# A minibinder along the strands of a morphogenetic protein

The surface our binder covers is made of two neighbouring features. One is an exposed strand edge, with backbone groups free to pair and acidic side chains beside them. The other is a largely nonpolar patch of leucine, proline and methionine, bordered by charged residues. Both belong to our target, a morphogenetic protein from Gammaproteobacteria.

Here is the target: MFAPFSLPSNPDQKTIIREATTAETLDFCDVMIDHEEALTTKFLNTVQDKASYTDCAKWTAQDRRLALFWYWIHTTEDTHVDLDYTCPHCQKTHNHQFDMRDLASDYQEMQGKAERDLKFNSRRLLVTPLKGHHMETLENMRLGLSVHKTDSSHYLRLKADICVQTLLFEISFTDDHEDDEGKRISSINNWVRELSETKFHELQEKVSALQDEMIHGLPSTIRDGKIMLKSPKHICPNTKDKEVTTELLLPFRDYMRIPRI

And here is the starting minibinder, 89 residues long: MSEKEKEYEETFKKLEKKTEEYVEKFKKLKTKNKVLMQVIMISYSSPKTAIIMIFEADENSKEGKEFLKFLEEFREKYKDKYSLYNIDP

Predicted complex (target, then binder):
């Protein structure tokens, strides 16, 4: 059993995980290599302590990233990384080393509840962070992109569909009492598709702003569906100008690997 | 020793050379559409050692579209050994 940690989205929820067994790591090979979010769900649900177990498909995406980071730092002897990068300030290549544990210094707990109210276009909406099962669905959609040329109409349409689907997972009607999530999302989809283009962009902007208010977990961002860690800021070693710092984006999945034999 | 290290260095040099060619082309563009791009190459066998190139680019230019096509082909060619990322703002 590793030391307990709190979910970034809910500091009162203590989570305990352990190292996977060899038998379990063999079972993880049953998940397709490109289905990283599906594997995350299977992995975190497998290695949780039974007494404190909760389905991580219902955790926020950021909660899941912290749990993977927690596992990695407890199972890795050397947590240092060694990078070569071309500096945008002096144009020279630098070697930069840091301890991934230092990302914990930029960790954020959720401010208030993991939800925000939004009044938009005569509707009352609840805005919530993306959950694990949302990330699984979005990942499956993104896997479909590879069958199309990047400048094709099919590719551009699928990218737009992923964008719309992301928004549909982030909002709900406060007065919708339907028990089935699929039906609730279908209802939101019908409403969103009737919005003018101008109103759709306004909705996206307002939802994005509320998601920024709910920022939590490790210093990270998403680019083209890929999770990127933000390195601790550092000063250019050549100019040594203390007002000029560099923040590197590091691909989360290449570092925080789930064990597979 | 280091057949894998030699292969990595050769592969990186190809990526670096081509990227530098396009960086010079982007510098000559007189456009307000330039953004910072990061190109990241990581070995599956040693993810603690990564190479990151950061430069201004214009993805919508002719040069940008050619460069993105090169990156896509490079990623596909080496997909069994390396992860290749291009990060846009």
């Amino acid at each position: 059993m590793f030391a307990p940690f709190s979910l970034p989205s809910n500091p009162d929820q203590k989570t305990i995980i352990r190292e996977a067994t060899t038998a379990e790591t063999l079972d993880f090979c049953d998940v397709m290599i490109d289905h990283e979010e599906a594997l995350t769900t299977k992995f975190l649900n497998t290695v949780q302590d039974k007494a404190s177990y909760t389905d991580c498909a219902k955790w926020t995406a950021q909660d899941r990233r912290l749990a993977l980071f927690w596992y990695w730092i407890h199972t890795t002897e050397d947590t240092h990384v060694d990078l070569d990068y071309t500096c945008p300030h002096c144009q020279k290549t630098h070697n930069h080393q840091f301890d991934m544990r230092d990302l914990a210094s930029d960790y954020q707990e959720m401010q208030g509840k993991a939800e925000r109210d939004l009044k938009f276009n005569s509707r009352r909406l609840l805005v919530t962070p993306l959950k694990g099962h949302h990330m699984e669905t979005l990942e499956n959609m993104r896997l479909g992109l590879s069958v199309h040329k990047t400048d094709s109409s099919h590719y551009l349409r699928l990218k737009a569909d992923i964008c719309v689907q992301t928004l549909l997972f982030e909002i709900s009607f406060t007065d919708d009492h339907e028990d089935d999530e699929g039906k609730r999302i279908s209802s939101i989809n019908n409403w969103v598709r009737e919005l003018s283009e101008t109103k759709f962009h306004e909705l996206q902007e307002k939802v994005s702003a509320l998601q920024d208010e709910m920022i939590h977990g490790l210093p990270s961002t998403i680019r083209d569906g890929k999770i990127m860690l933000k390195s601790p800021k550092h000063i250019c070693p050549n100019t040594k100008d203390k007002e000029v710092t560099t923040e590197l984006l590091l691909p989360f999945r290449d570092y925080m690997r789930i064990p597979r034999i | 020793m280091s057949e894998k290290e030699k292969e990595y260095e050769e592969t990186f040099k190809k990526l670096e050379k081509k990227t530098e060619e396009y960086v010079e082309k982007f510098k000559k563009l007189k456009t307000k559409n330039k953004v910072l791009m990061q190109v990241i190459m990581i070995s599956y066998s040693s993810p603690k050692t990564a190479i990151i190139m950061i430069f201004e680019a214009d993805e919508n230019s002719k040069e940008g579209k050619e460069f993105l096509k090169f990156l896509e082909e490079f990623r596909e060619k080496y997909k069994d050994k390396y992860s290749l990322y291009n990060i846009d703002p």

Every structure and every outcome we discuss is computed rather than measured.

The binder presents three strands. Its second pairs with the target's backbone at D82, D84 and T86, while its first and third lie over the region around the target's L249 and P251. At each step we compare a variant with the best design so far, which we call the parent.

## 1. I40K and P47D

We begin with I40K in the binder's first strand and P47D in the following loop, and the pair is predicted to be very harmful. In the parent, I40 rests on the target's P251, and the backbone of P47 hydrogen-bonds to the target's Y255. The variant cannot be placed reliably, so we have no new contacts to inspect. A charge on a nonpolar patch could be costly, as could losing a proline that stiffens the loop, but we cannot separate the two. We keep the parent.

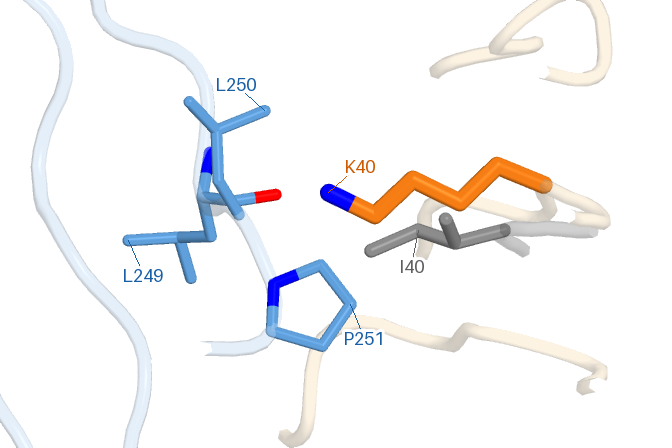
I40K laid onto the parent's pose, with the old side chain in gray, the new one in orange, and target residues L249, L250 and P251 in blue. Here and below, any dashes link polar atoms that lie close in one sampled model; some don't hold up in repeat predictions, and the text doesn't count them.

## 2. I51K

With I51K, in the binder's second strand, predicted affinity is much higher. Isoleucine only grazes the target's D84, whereas lysine forms a salt bridge with it. Packing also extends elsewhere, with binder I40 reaching target L249 and binder I52 reaching target L83. The likely explanation is that a complementary charge secures the paired strands and helps their neighbours settle. This variant becomes the parent.

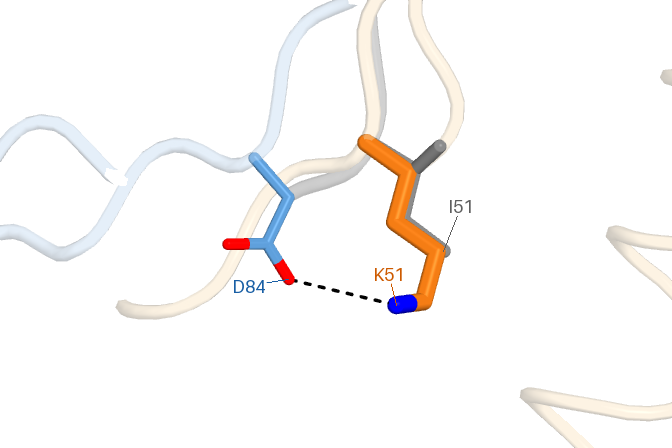
I51K beside the target's D84.

## 3. I87R

In the binder's third strand, I87R leaves predicted affinity about the same. Isoleucine lies against the target's R223, M228 and L249. Arginine still touches R223 and L249, but gives up M228 and brings its positive charge near that of R223. Binder P47 also loses its backbone hydrogen bond to target Y255. Perhaps arginine's long hydrocarbon stem substitutes well enough, though the contacts do not explain why these losses cost so little. The parent stays.

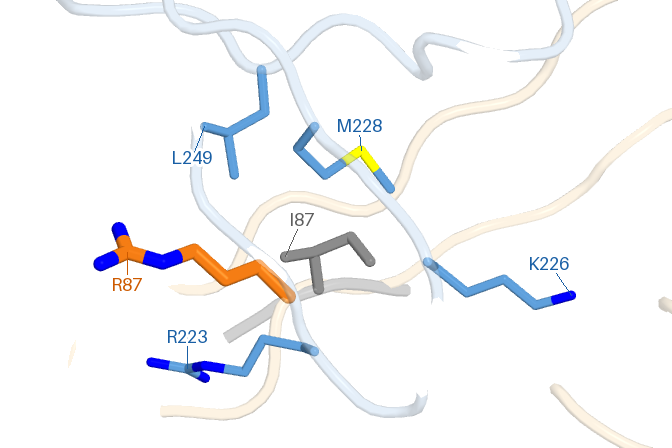
I87R among the target's R223, K226, M228 and L249.

## 4. Y44K and I87V

Now we combine Y44K, in a binder loop, with I87V, and the variant comes out ahead in the prediction. The parent's Y44 only brushes the target's R257, while K44 makes a backbone hydrogen bond to it. The smaller valine retains contact with target M228 and L249 and eases away from R223. Elsewhere, binder T49 meets target D82, and binder I42 slips off target P251. This comparison alone cannot assign the credit, and we carry both changes forward.

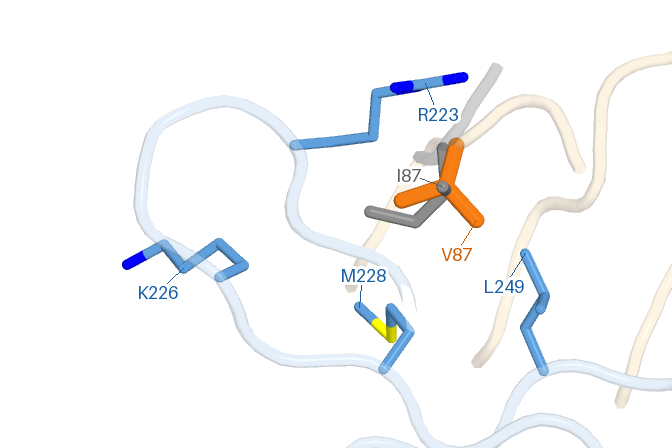
I87V with the target's R223, K226, M228 and L249.

## 5. I40M and P89L

Together, I40M in the first strand and P89L at the binder's tail are predicted to strengthen binding. Position 40 shifts from the target's L249 and P251 to L250 and P251. At the tail, a proline that scarcely reaches target R223 gives way to a leucine lying on L249. Binder I42 regains target P251, although some contacts go, including a hydrogen bond from binder Q38 to the backbone of target E247. Flexible nonpolar side chains plausibly fit this patch better, but either change could be responsible. Both enter the parent.

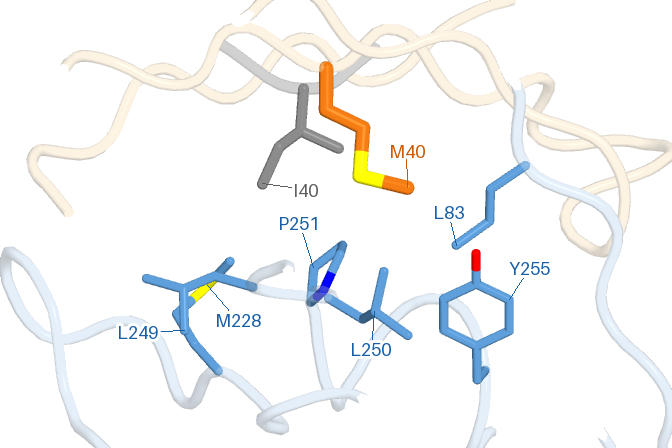
I40M with the target's L83, M228, L249, L250, P251 and Y255.

## 6. L36P and P47M

The variant carrying L36P and P47M comes out behind in the prediction. Binder L36, in the first strand, has a marginal contact with target P88, and proline there has no stable contact at all. In the loop, M47 leans on target D254 in place of proline's backbone hydrogen bond to Y255, and binder K48 loses its bond to the backbone of target D78. Proline lacks an amide hydrogen and may disturb the strand, while removing it from the loop may loosen that turn. We keep neither change.

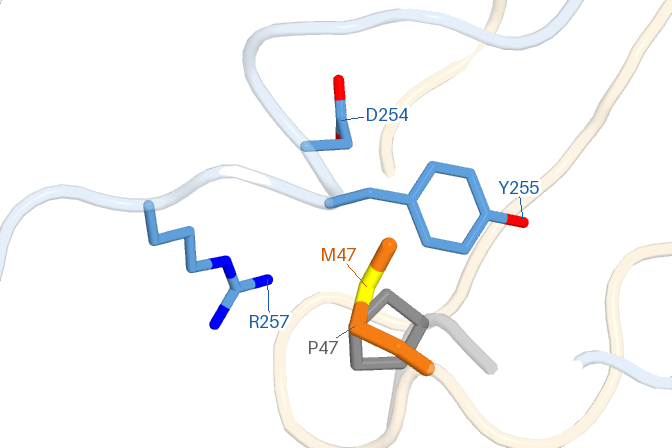
P47M near the target's D254, Y255 and R257.

## 7. D88A

Trimming the binder's third strand with D88A is predicted to be harmless, with no gain either. Aspartate and alanine make the same hydrogen bond to the target's R223. That bond comes from the binder's backbone, which probably explains why the carboxylate is dispensable. We stay with the parent.

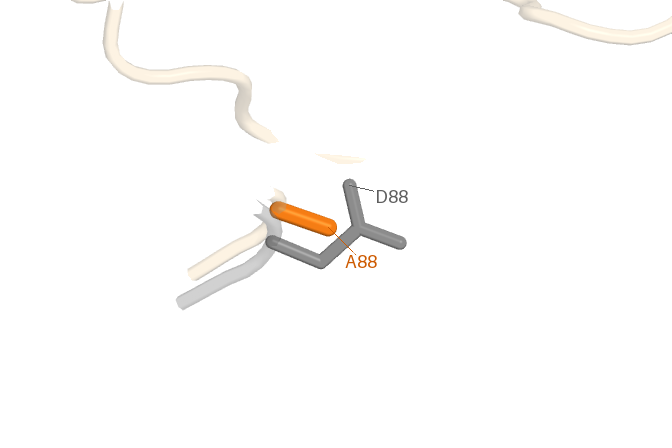
D88A, with no target residue close enough to be drawn.

## 8. M53E and D88E

Predicted affinity is far lower with M53E and D88E. In the parent, M53 of the second strand lightly touches target T86, and D88 has its backbone bond to target R223. For the variant, no dependable binding arrangement emerges. Since position 88 accepts alanine, we might suspect the new charge at 53, on a strand that pairs with an acidic stretch of the target. But glutamate at 88 is not tested alone, so the blame remains open. Both changes are dropped.

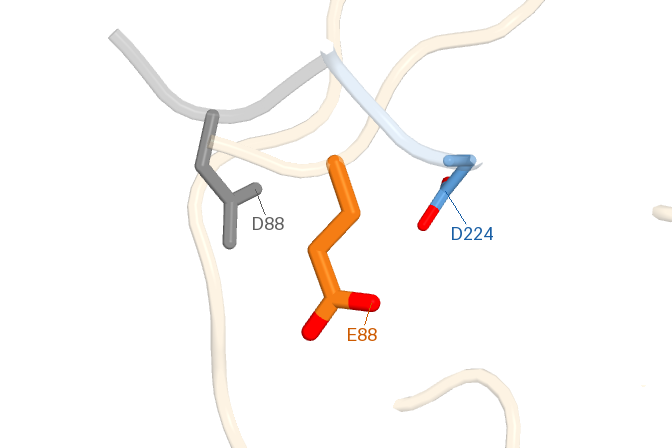
D88E with the target's D224.

## 9. I54K

Further along the binder's second strand, I54K is predicted to weaken binding. Lysine preserves isoleucine's backbone hydrogen bond to target T86 and its contact with P88, and even adds a hydrogen bond to the backbone of target E247. The contacts alone therefore do not explain the result. One possibility is that a branched nonpolar residue suits both the strand and the proline ring, while lysine pays to shed its water. We retain isoleucine.

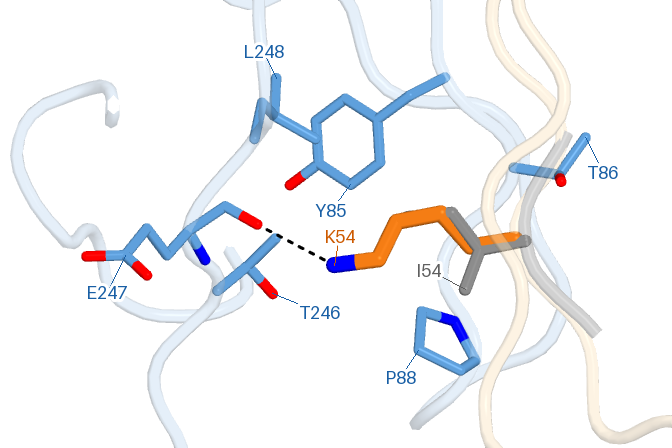
I54K among the target's Y85, T86, P88, T246, E247 and L248.

## 10. E56D

E56D shortens a side chain in the binder's second strand by one methylene, and it comes out far behind in the prediction. Glutamate has no consistent contact with the target, yet the aspartate variant has no trustworthy placement. The interface offers no explanation. Aspartate is generally less comfortable in strands, so the effect may run through the binder's own fold. The parent stands.

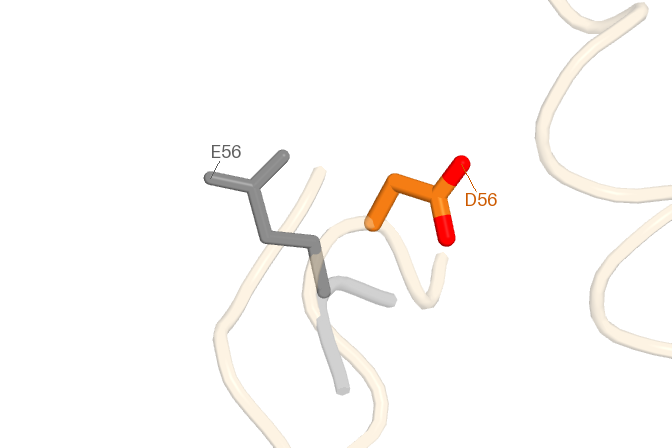
E56D, with no target residue near enough to appear.

## 11. I42L and D88N

Pairing I42L with D88N is predicted to be neutral. In the binder's first strand, leucine keeps isoleucine's contacts with target P251 and D254 and adds Y255. Asparagine preserves the backbone bond to target R223. Both replacements appear to do the existing job, and the extra contact brings no evident advantage. Neither is carried forward.

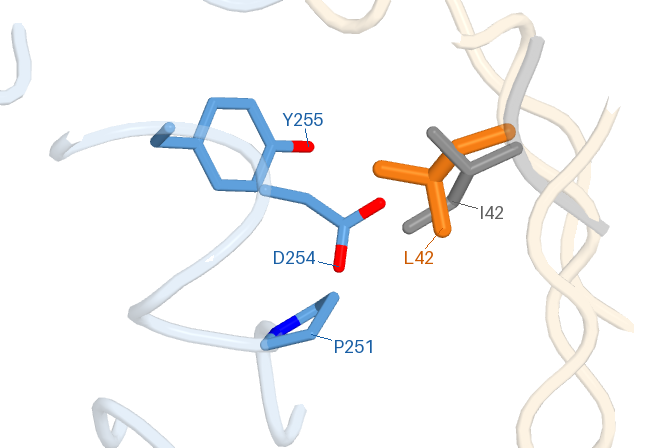
I42L beside the target's P251, D254 and Y255.

## 12. K48R

In the binder's loop, K48R comes out level with the parent in the prediction. Lysine hydrogen-bonds to the backbone of target D78, whereas arginine lies against that residue and forms a salt bridge. Both maintain backbone pairing with target D82. We may simply be trading one polar interaction for another of similar worth, and lysine stays.

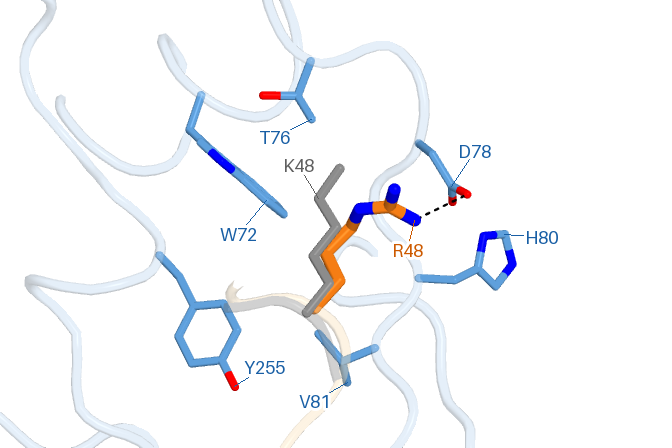
K48R with the target's W72, T76, D78, H80, V81 and Y255.

## 13. M40L and I52A

With M40L and I52A, predicted affinity is essentially unchanged. Like methionine, leucine covers the target's L250 and P251. Alanine loses isoleucine's contact with target L83, but still touches target Y85 and pairs with the backbone of D84 and T86. Nearby, binder M53 now rests on target T86, and binder I54 pairs backbone to backbone with it. This suggests that pairing matters more than bulk at 52, although the two changes could offset each other. We keep the parent.

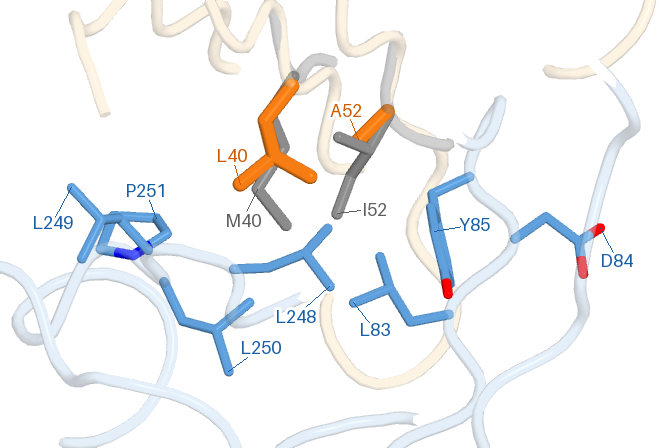
I52A and M40L with the target's L83, D84, Y85, L248, L249, L250 and P251.

## 14. K44Y

K44Y restores the binder's original tyrosine and is predicted to be harmless, with no benefit. Either residue bonds to target R257 through its backbone, so the side chain seems to matter little. That points to I87V as the likelier source of the gain in step 4, though the background has since changed. Lysine remains.

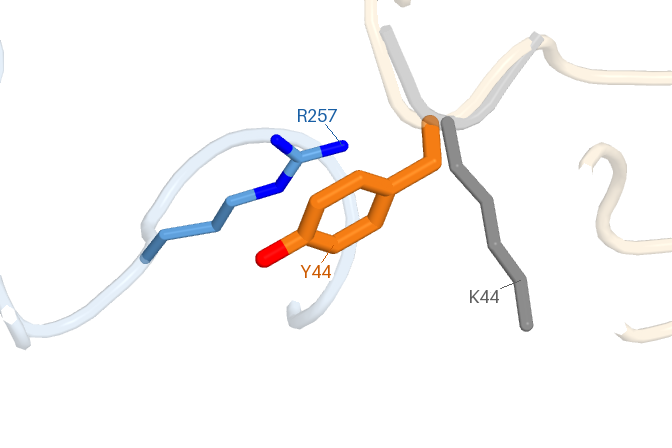
K44Y beside the target's R257.

## What this target wants from a binder

Our best design is the parent from step 5, carrying I40M, Y44K, I51K, I87V and P89L. It comes out far ahead of the start in the prediction, and its interface is modelled with confidence.

Here is its sequence: MSEKEKEYEETFKKLEKKTEEYVEKFKKLKTKNKVLMQVMMISKSSPKTAKIMIFEADENSKEGKEFLKFLEEFREKYKDKYSLYNVDL

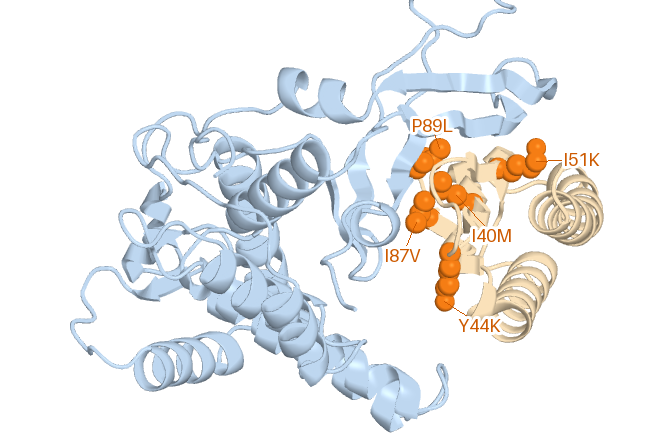
The whole final complex, with the target in pale blue, the binder in pale orange, and side chains that differ from the start as orange spheres.

The predictions favor a binder strand whose backbone, at positions 50, 52 and 54, bonds to the target's D82, D84 and T86. Along it, they favor lysine at 51, opposite target D84, which is our clearest single gain, and isoleucine over lysine at 54, against target P88.

Over the target's nonpolar patch, they favor methionine or leucine at binder position 40, isoleucine or leucine at 42, and probably valine at 87 and leucine at 89, though these preferences come from paired changes. Binder Q38, S83 and Y85 supply hydrogen bonds around that patch but are never varied. Binder positions 44, 48 and 88 bond through their backbones and accept some substitutions.

The predictions argue against aspartate at binder position 56, and against the combinations I40K with P47D, L36P with P47M, and M53E with D88E. Taken together, they favor well-formed strands, proline kept in the loop at 47, nonpolar cover for the nonpolar patch, and a positive charge facing the target's D84.